Antibody mutations against a Glutamicibacter helicase associated domain-containing protein

An arginine on one of the target's helices stands out at this site, where it meets both acidic and aromatic side chains of the starting antibody Fv. The target is a helicase associated domain-containing protein from Glutamicibacter, possibly just one domain of it. However plausible they look, all structures and binding effects here are computed, not measured.

Target sequence: MAQWVALQRNAYRKGGMSAAKIVLLDQLQGWKVDVAQQRRDGHWRNMLNAVSAYVASTGQMPRYKTYATEHEHRLGVWLHHQHQARTENTLLSWRLAALNEAAPGWRSRS

Starting Fv: VH: EVKLQESGPSLVKPSQTLSLTCSVTGDSVAEGDWSWIRQFPGNRLEYMGFVNHKGNTYYNPSLKSRISITRDTSKNQYYLDLNSVTTEDTAVYYCANLLDDYWGQGTTVTVSS VL: DIELTQSPATLSVTPGNSVSISCRASQSLEDEYGEQFLFWYQQKSHESPRLLIKYAETLNSGIPSRFSGSGSGTDFTLSINSVETEDLAVYFCQQDSSRLRTFGGGTKLEIK

This is the structural model for those sequences.
Amino acid sequence: MAQWVALQRNAYRKGGMSAAKIVLLDQLQGWKVDVAQQRRDGHWRNMLNAVSAYVASTGQMPRYKTYATEHEHRLGVWLHHQHQARTENTLLSWRLAALNEAAPGWRSRS
Amino acid sequence: EVKLQESGPSLVKPSQTLSLTCSVTGDSVAEGDWSWIRQFPGNRLEYMGFVNHKGNTYYNPSLKSRISITRDTSKNQYYLDLNSVTTEDTAVYYCANLLDDYWGQGTTVTVSS
Amino acid sequence: DIELTQSPATLSVTPGNSVSISCRASQSLEDEYGEQFLFWYQQKSHESPRLLIKYAETLNSGIPSRFSGSGSGTDFTLSINSVETEDLAVYFCQQDSSRLRTFGGGTKLEIK
């Protein structure tokens, strides 16, 4: 059941679902809510908040190659992956905007 | 382009020390975490340990004090020494940087009389 | 040590069909921020492992989109949609939740 609903949700999101099927699925309360995606987005924001707090407390971006602490390393690795995603043009636009706002200067080459 | 290349003996006798070198080009061993990983016959992978940018190390407890990982930043190399080997140490040995997804081609080491 | 149990050990599939590979961890791989420290590798015969999926679900650079990952906590899945003959390999999950990284036992994908 849960796996089948997730497949329908993906089809709906991609625009490949008939109007008749949408009407039938709308009888299931909350079928359009992607709980898994909401959780993943929330976790992403938690990491961004942690990076922002690190910069506020230390005055510099966390480093992944020459980290001083395991905490800095963890944040630096995450930030590096966002930079890779931006370079490969796979970073979601809302995430790019959130990074630019909460961690200005994050895009400098490391 | 970053390349990692293992080198060392392909045959080691029991009780001897296995010594391997990882030569790195295109990136610096002075930065990041540099690992050794081995693959036994039958495909099982075992993480052995790493050396980091400070020269500090982490070792798999199952290898206890038999293992030593060191580096030479002037040669851009890092090394594995595994003491007192037995036939159970026969494996393919890889050098790797997991975070940046760099793997060597692997070198087969057989421990046999 | 965090144990990773993969299933099945071997899969046979006709090209064009889809498969799923399971990885179960002996303890949660989720950290305090909700990131899942589970990675998937592909290893073809006589090659070193190739990273496919990072952090349970993130496709590594250059990996075809027919590969996907899902799961959280202790239960993870690698999916290959529309398997191609070049996908013949052994697939491993790997955790990085602790400094002692561990790997699953591997799943051999055979092409019919």

H: and L: mark the antibody's heavy and light chains, numbered sequentially rather than by an antibody scheme. Unprefixed residues, including that arginine, R74, belong to the target. Each variant is compared with the parent sequence, meaning the best design so far.

H:E31->T, L:Y33->T and L:K54->R together give a large predicted loss. In the parent, H:E31 lies against K65 and T66, L:Y33 covers N46, M47 and A50, and framework residue L:K54 grazes H81 and Q84. The variant cannot be placed reliably on the target, so contacts cannot show which mutation is responsible.

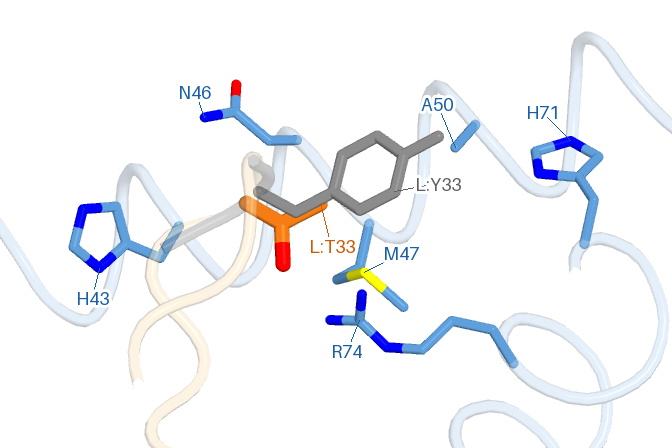
L:Y33->T overlaid on the parent's pose near N46, M47 and A50, with the old side chain gray, the new one orange and target residues blue. Only one of the repeated predictions is pictured each time, with dashes for its possible hydrogen bonds; the text goes by what most predictions agree on, which may be fewer bonds.

The combination of H:D33->A, L:Y33->R and L:F37->M is strongly disfavored by the calculation. It removes a hydrogen-bond partner for Y67 and the aromatic rings resting on M47 and R74. Those losses may matter, but again no dependable model of the complex emerges.

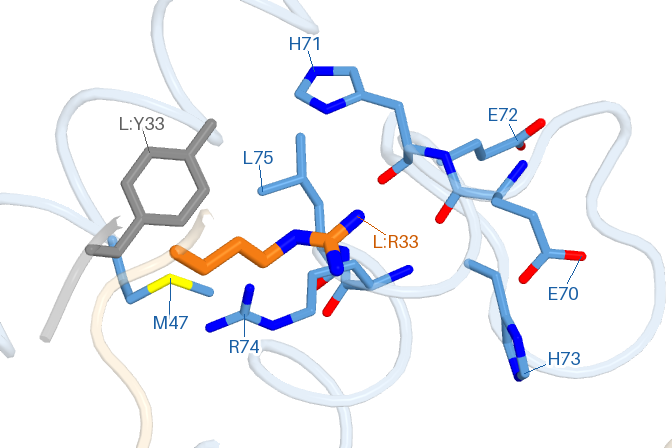
L:Y33->R overlaid on the parent's pose near M47, H71 and R74.

L:F37->W with L:D96->Y is predicted to stabilize the complex. In CDR-L1, tryptophan keeps the contact with R74 and also reaches V77. In CDR-L3, where aspartate has no steady partner, tyrosine lies against R74 and hydrogen-bonds to it through its own backbone. Extra aromatic surface around the arginine plausibly outweighs its lost salt bridge to L:D31. Both mutations enter the parent sequence.

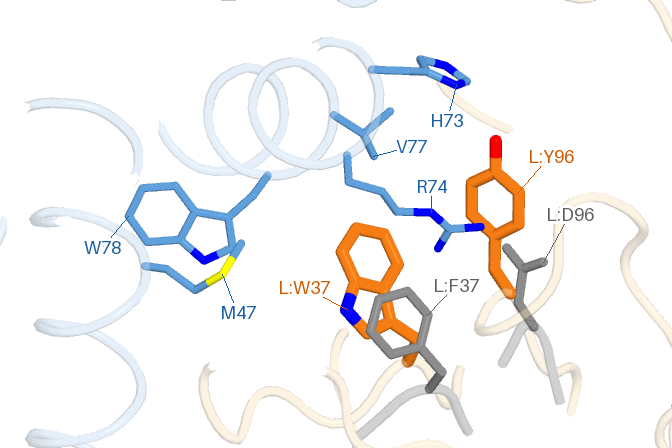
L:F37->W and L:D96->Y with H73, R74, V77 and W78.

Pairing H:G32->N with H:D100->E is expected to reduce affinity. Asparagine keeps the backbone-to-backbone hydrogen bond with K65 and adds packing, while glutamate still bonds to Y64 and H80. The cost may lie in CDR-H2, where H:H53 and H:K54 lose their bonds to the backbone of K65 and A68, respectively.

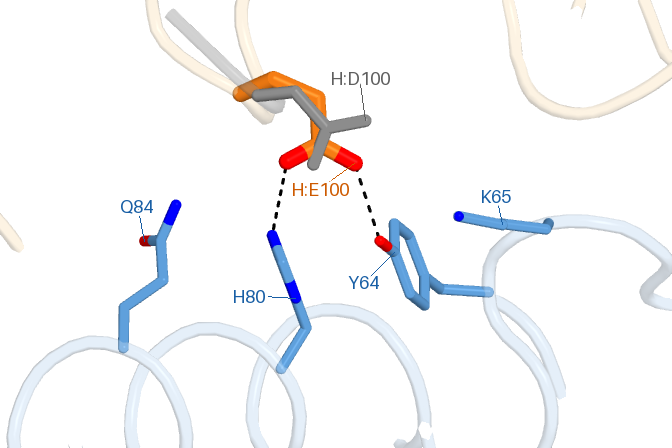
H:D100->E with Y64, K65 and H80.

A large predicted loss follows from H:D33->Y, L:G34->A and L:Y96->K. The new H:Y33 rests on Y67 and bonds to its backbone, but L:A34 loses glycine's backbone bond to H43, and L:K96 gives up the contacts with R74. Lysine beside arginine could be repulsive, though its effect is not isolated.

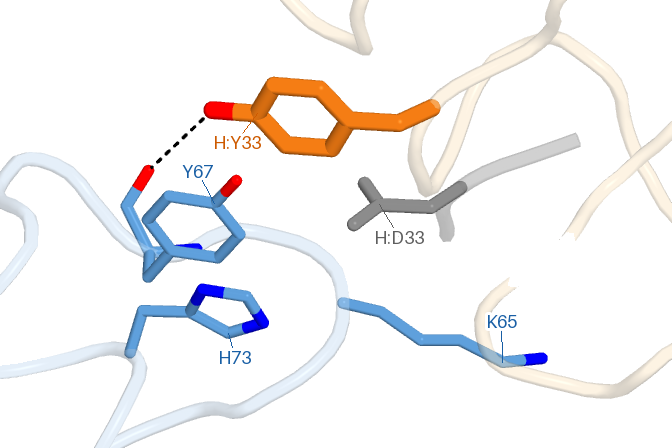
H:D33->Y with K65, Y67 and H73.

On its own, L:Y33->H is predicted to diminish binding sharply. Histidine still touches N46, M47 and A50, but the residue's backbone bond to N46 disappears, as do the contacts of H:L99 with Y64 and H80. The smaller, more polar ring probably suits the methionine and alanine surface less well.

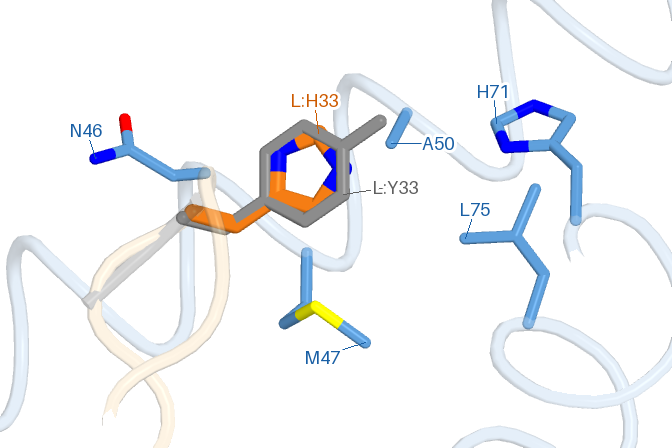
L:Y33->H with N46, M47, A50 and H71.

L:Y33->M plus L:R99->N is disfavored by the calculation. Methionine covers the same patch as tyrosine without the backbone bond to N46, and asparagine only brushes E70, where arginine forms a salt bridge. Either change could account for the result.

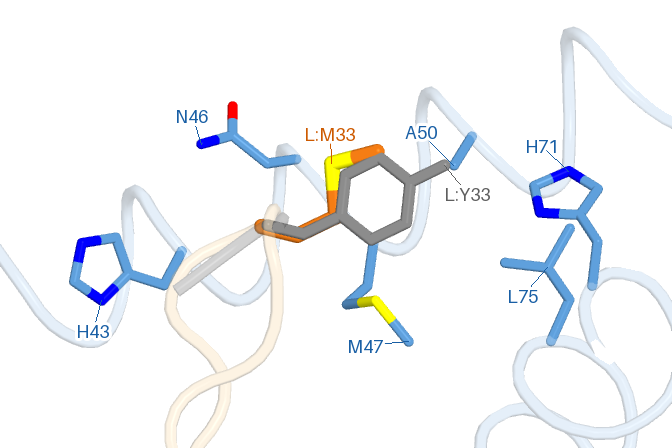
L:Y33->M with N46, M47 and A50.

Together, H:N52->L, H:L99->T and L:S61->T are expected to reduce affinity greatly. H:L52 trades a hydrogen bond to Y67 for nonpolar contact. H:T99 stays against Y64 and V77, but its backbone bond moves from H80 to H81, while L:T61 preserves the contacts with E88. Bonds from H:D100 to Y64 and H:K54 to A68 also vanish, suggesting a poorer fit of the heavy-chain loops.

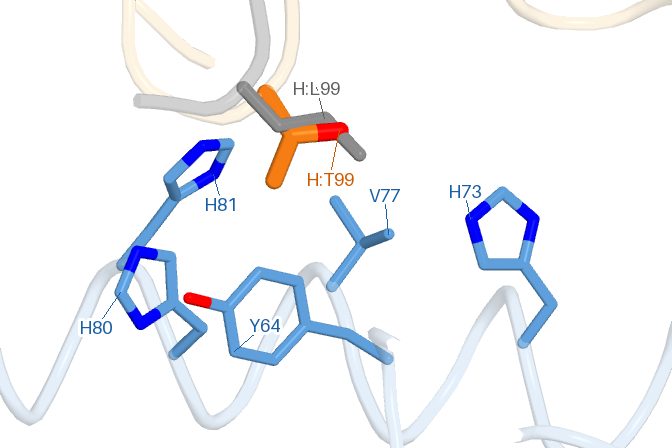
H:L99->T with Y64, V77, H80 and H81.

L:G34->L leaves predicted binding essentially unchanged. The backbone bond to H43 survives, and leucine adds side-chain contact with that histidine to no evident benefit. There appears to be room here, but the parent keeps glycine.

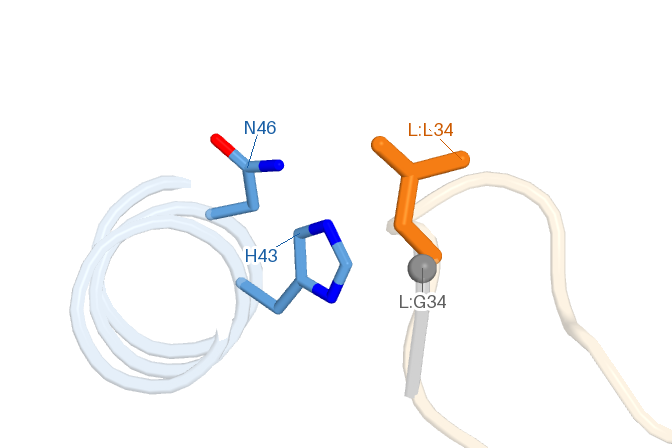
L:G34->L with H43 and N46.

H:D100->E alone is predicted to destabilize the complex severely. Its contacts with Y64 and H80 persist, yet hydrogen bonds are lost between H:K54 and A68, H:L99 and H80, and L:S98 and R74. The extra methylene may nudge the surrounding loops out of position. The contacts do not explain why the earlier pairing with H:G32->N costs less.

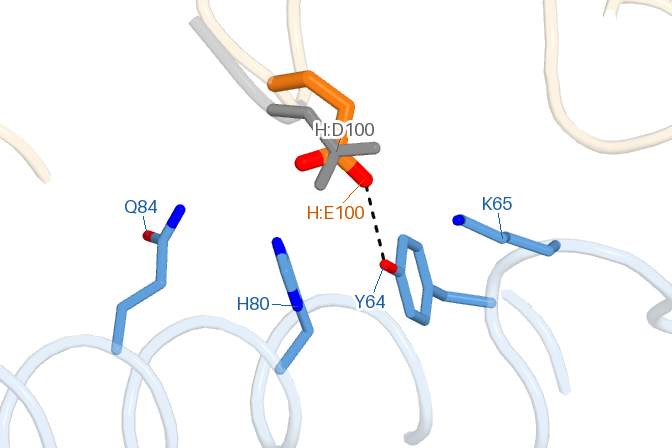
H:D100->E with Y64, K65, H80 and Q84.

L:Y55->R brings a predicted gain. This CDR-L2 arginine retains tyrosine's packing and hydrogen bond with H81, though not its contact with W78. Elsewhere L:K54 gains a bond to Q84, L:Y33 bonds to H71 and H:D33 settles against Y67, while some other heavy-chain contacts go. The benefit may therefore be indirect. The mutation joins the parent sequence.

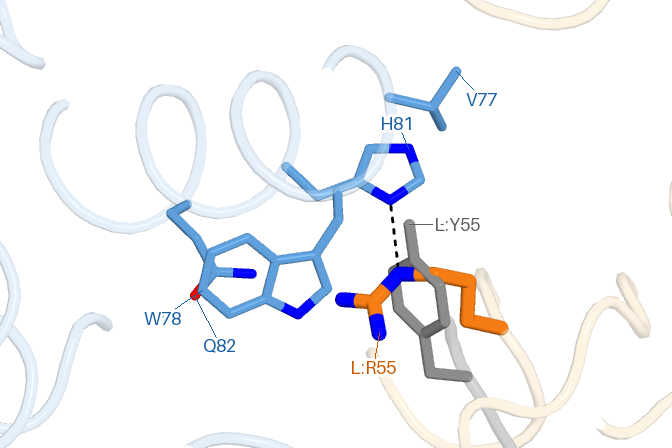
L:Y55->R with W78, H81 and Q82.

The calculation is roughly indifferent to H:L99->V. Valine sits against Y64 and V77 as leucine does, suggesting that either aliphatic side chain serves at this CDR-H3 position. The parent is unchanged.

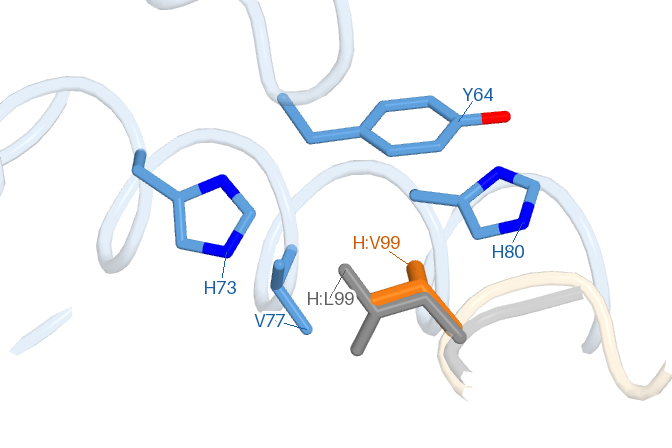
H:L99->V with Y64, V77 and H80.

H:N52->I, H:H53->V and H:D100->M produce a large predicted loss. Isoleucine makes fuller contact with Y67, but valine retains only T66, dropping histidine's bonds to the backbone of K65 and Y67. Methionine finds no steady partner, whereas aspartate bonds to Y64 and pairs with K65. H:E31 and H:G32 lose their hold too. This target loop seems to need polar partners that hydrophobic side chains cannot replace.

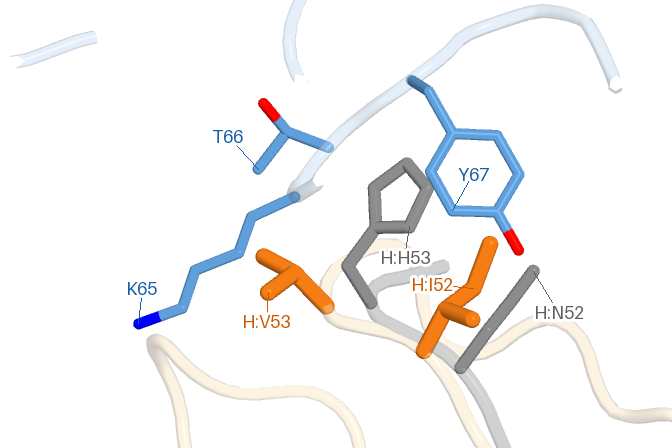
H:H53->V and H:N52->I with K65, T66 and Y67.

With L:S61->A, expected affinity stays about level. Alanine touches E88 in place of serine's hydrogen bond, which may be worth little because water competes for such bonds. Serine stays in the parent.

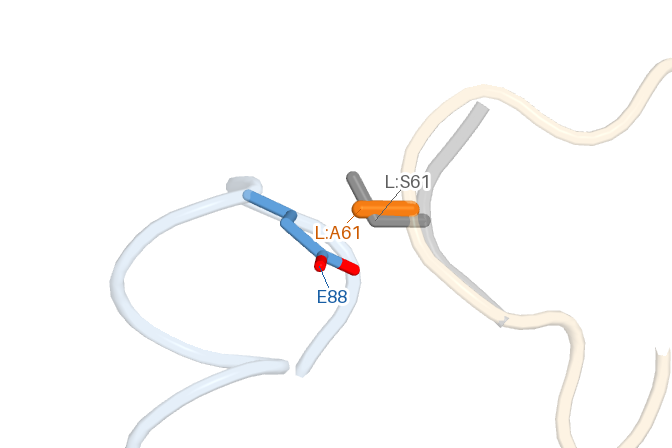
L:S61->A with E88.

H:K54->S combined with L:Y33->V is predicted to diminish binding. Serine gives up only glancing contacts with Y67 and A68. Valine reaches just M47, losing N46, A50 and the bond to H71. That makes the missing tyrosine the likelier cause, although the mutations are not separated.

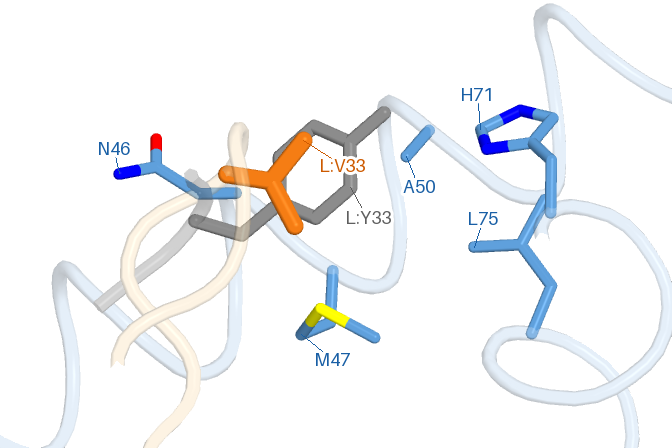
L:Y33->V with N46, M47, A50 and H71.

H:L99->V, L:E35->Q and L:S98->E are expected to enhance affinity. Valine again preserves the packing with Y64 and V77. Glutamine stays against M47 and W78 and adds a hydrogen bond to the backbone of H43, plausibly because its amide can donate where a carboxylate cannot. L:E98 bonds to R74 through its own backbone, where serine only grazes it, and L:R99 regains its salt bridge with E70. Since H:L99->V alone is neutral, the light-chain pair probably contributes, though neither is isolated. All three are kept.

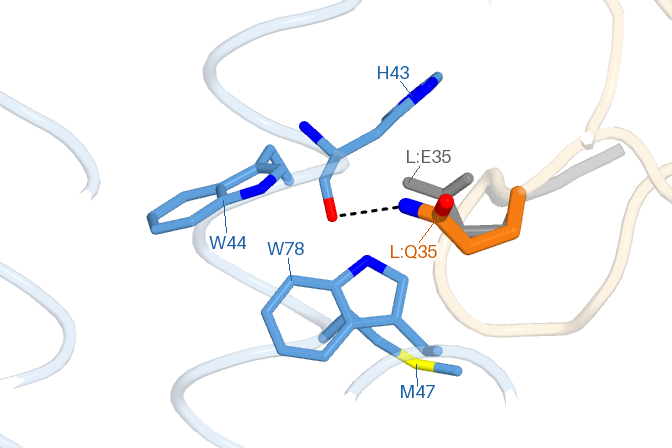
L:E35->Q with H43, W44, M47 and W78.

This variant is the best overall, with a large predicted gain over the start. It carries H:L99->V, L:E35->Q, L:F37->W, L:Y55->R, L:D96->Y and L:S98->E.

Final Fv: VH: EVKLQESGPSLVKPSQTLSLTCSVTGDSVAEGDWSWIRQFPGNRLEYMGFVNHKGNTYYNPSLKSRISITRDTSKNQYYLDLNSVTTEDTAVYYCANLVDDYWGQGTTVTVSS VL: DIELTQSPATLSVTPGNSVSISCRASQSLEDEYGQQWLFWYQQKSHESPRLLIKRAETLNSGIPSRFSGSGSGTDFTLSINSVETEDLAVYFCQQYSERLRTFGGGTKLEIK

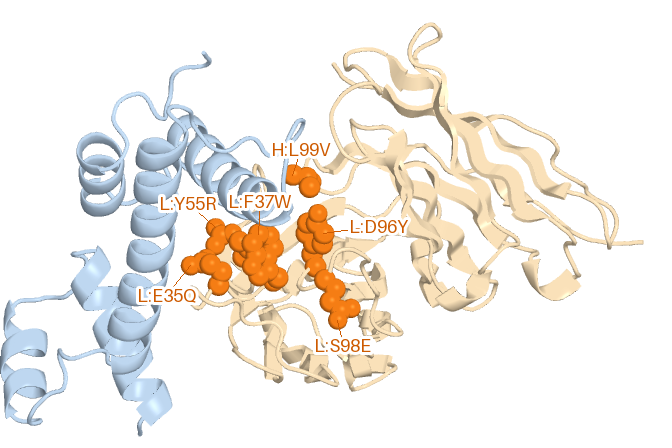
The whole final complex, with the target pale blue, the binder pale orange and side chains that differ from the start as orange spheres.

On the target's helices, the predictions favor large aromatics: L:W37 and L:Y96 together around R74, and L:Y33 across N46, M47 and A50. Polar partners surround them in the best model, with L:R55 at H81, L:Q35 at the backbone of H43, the backbone of L:E98 at R74, and L:R99 opposite E70. Along the loop from Y64 to A68, they favor keeping the hydrogen-bonding side chains H:D33, H:H53 and H:D100, with leucine or valine at H:99 against Y64 and V77.

Leucine at L:34 and alanine at L:61 appear tolerated. The predictions argue against replacing L:Y33, lengthening H:D100 even to glutamate, or exchanging the heavy chain's polar contacts wholesale for hydrophobic ones.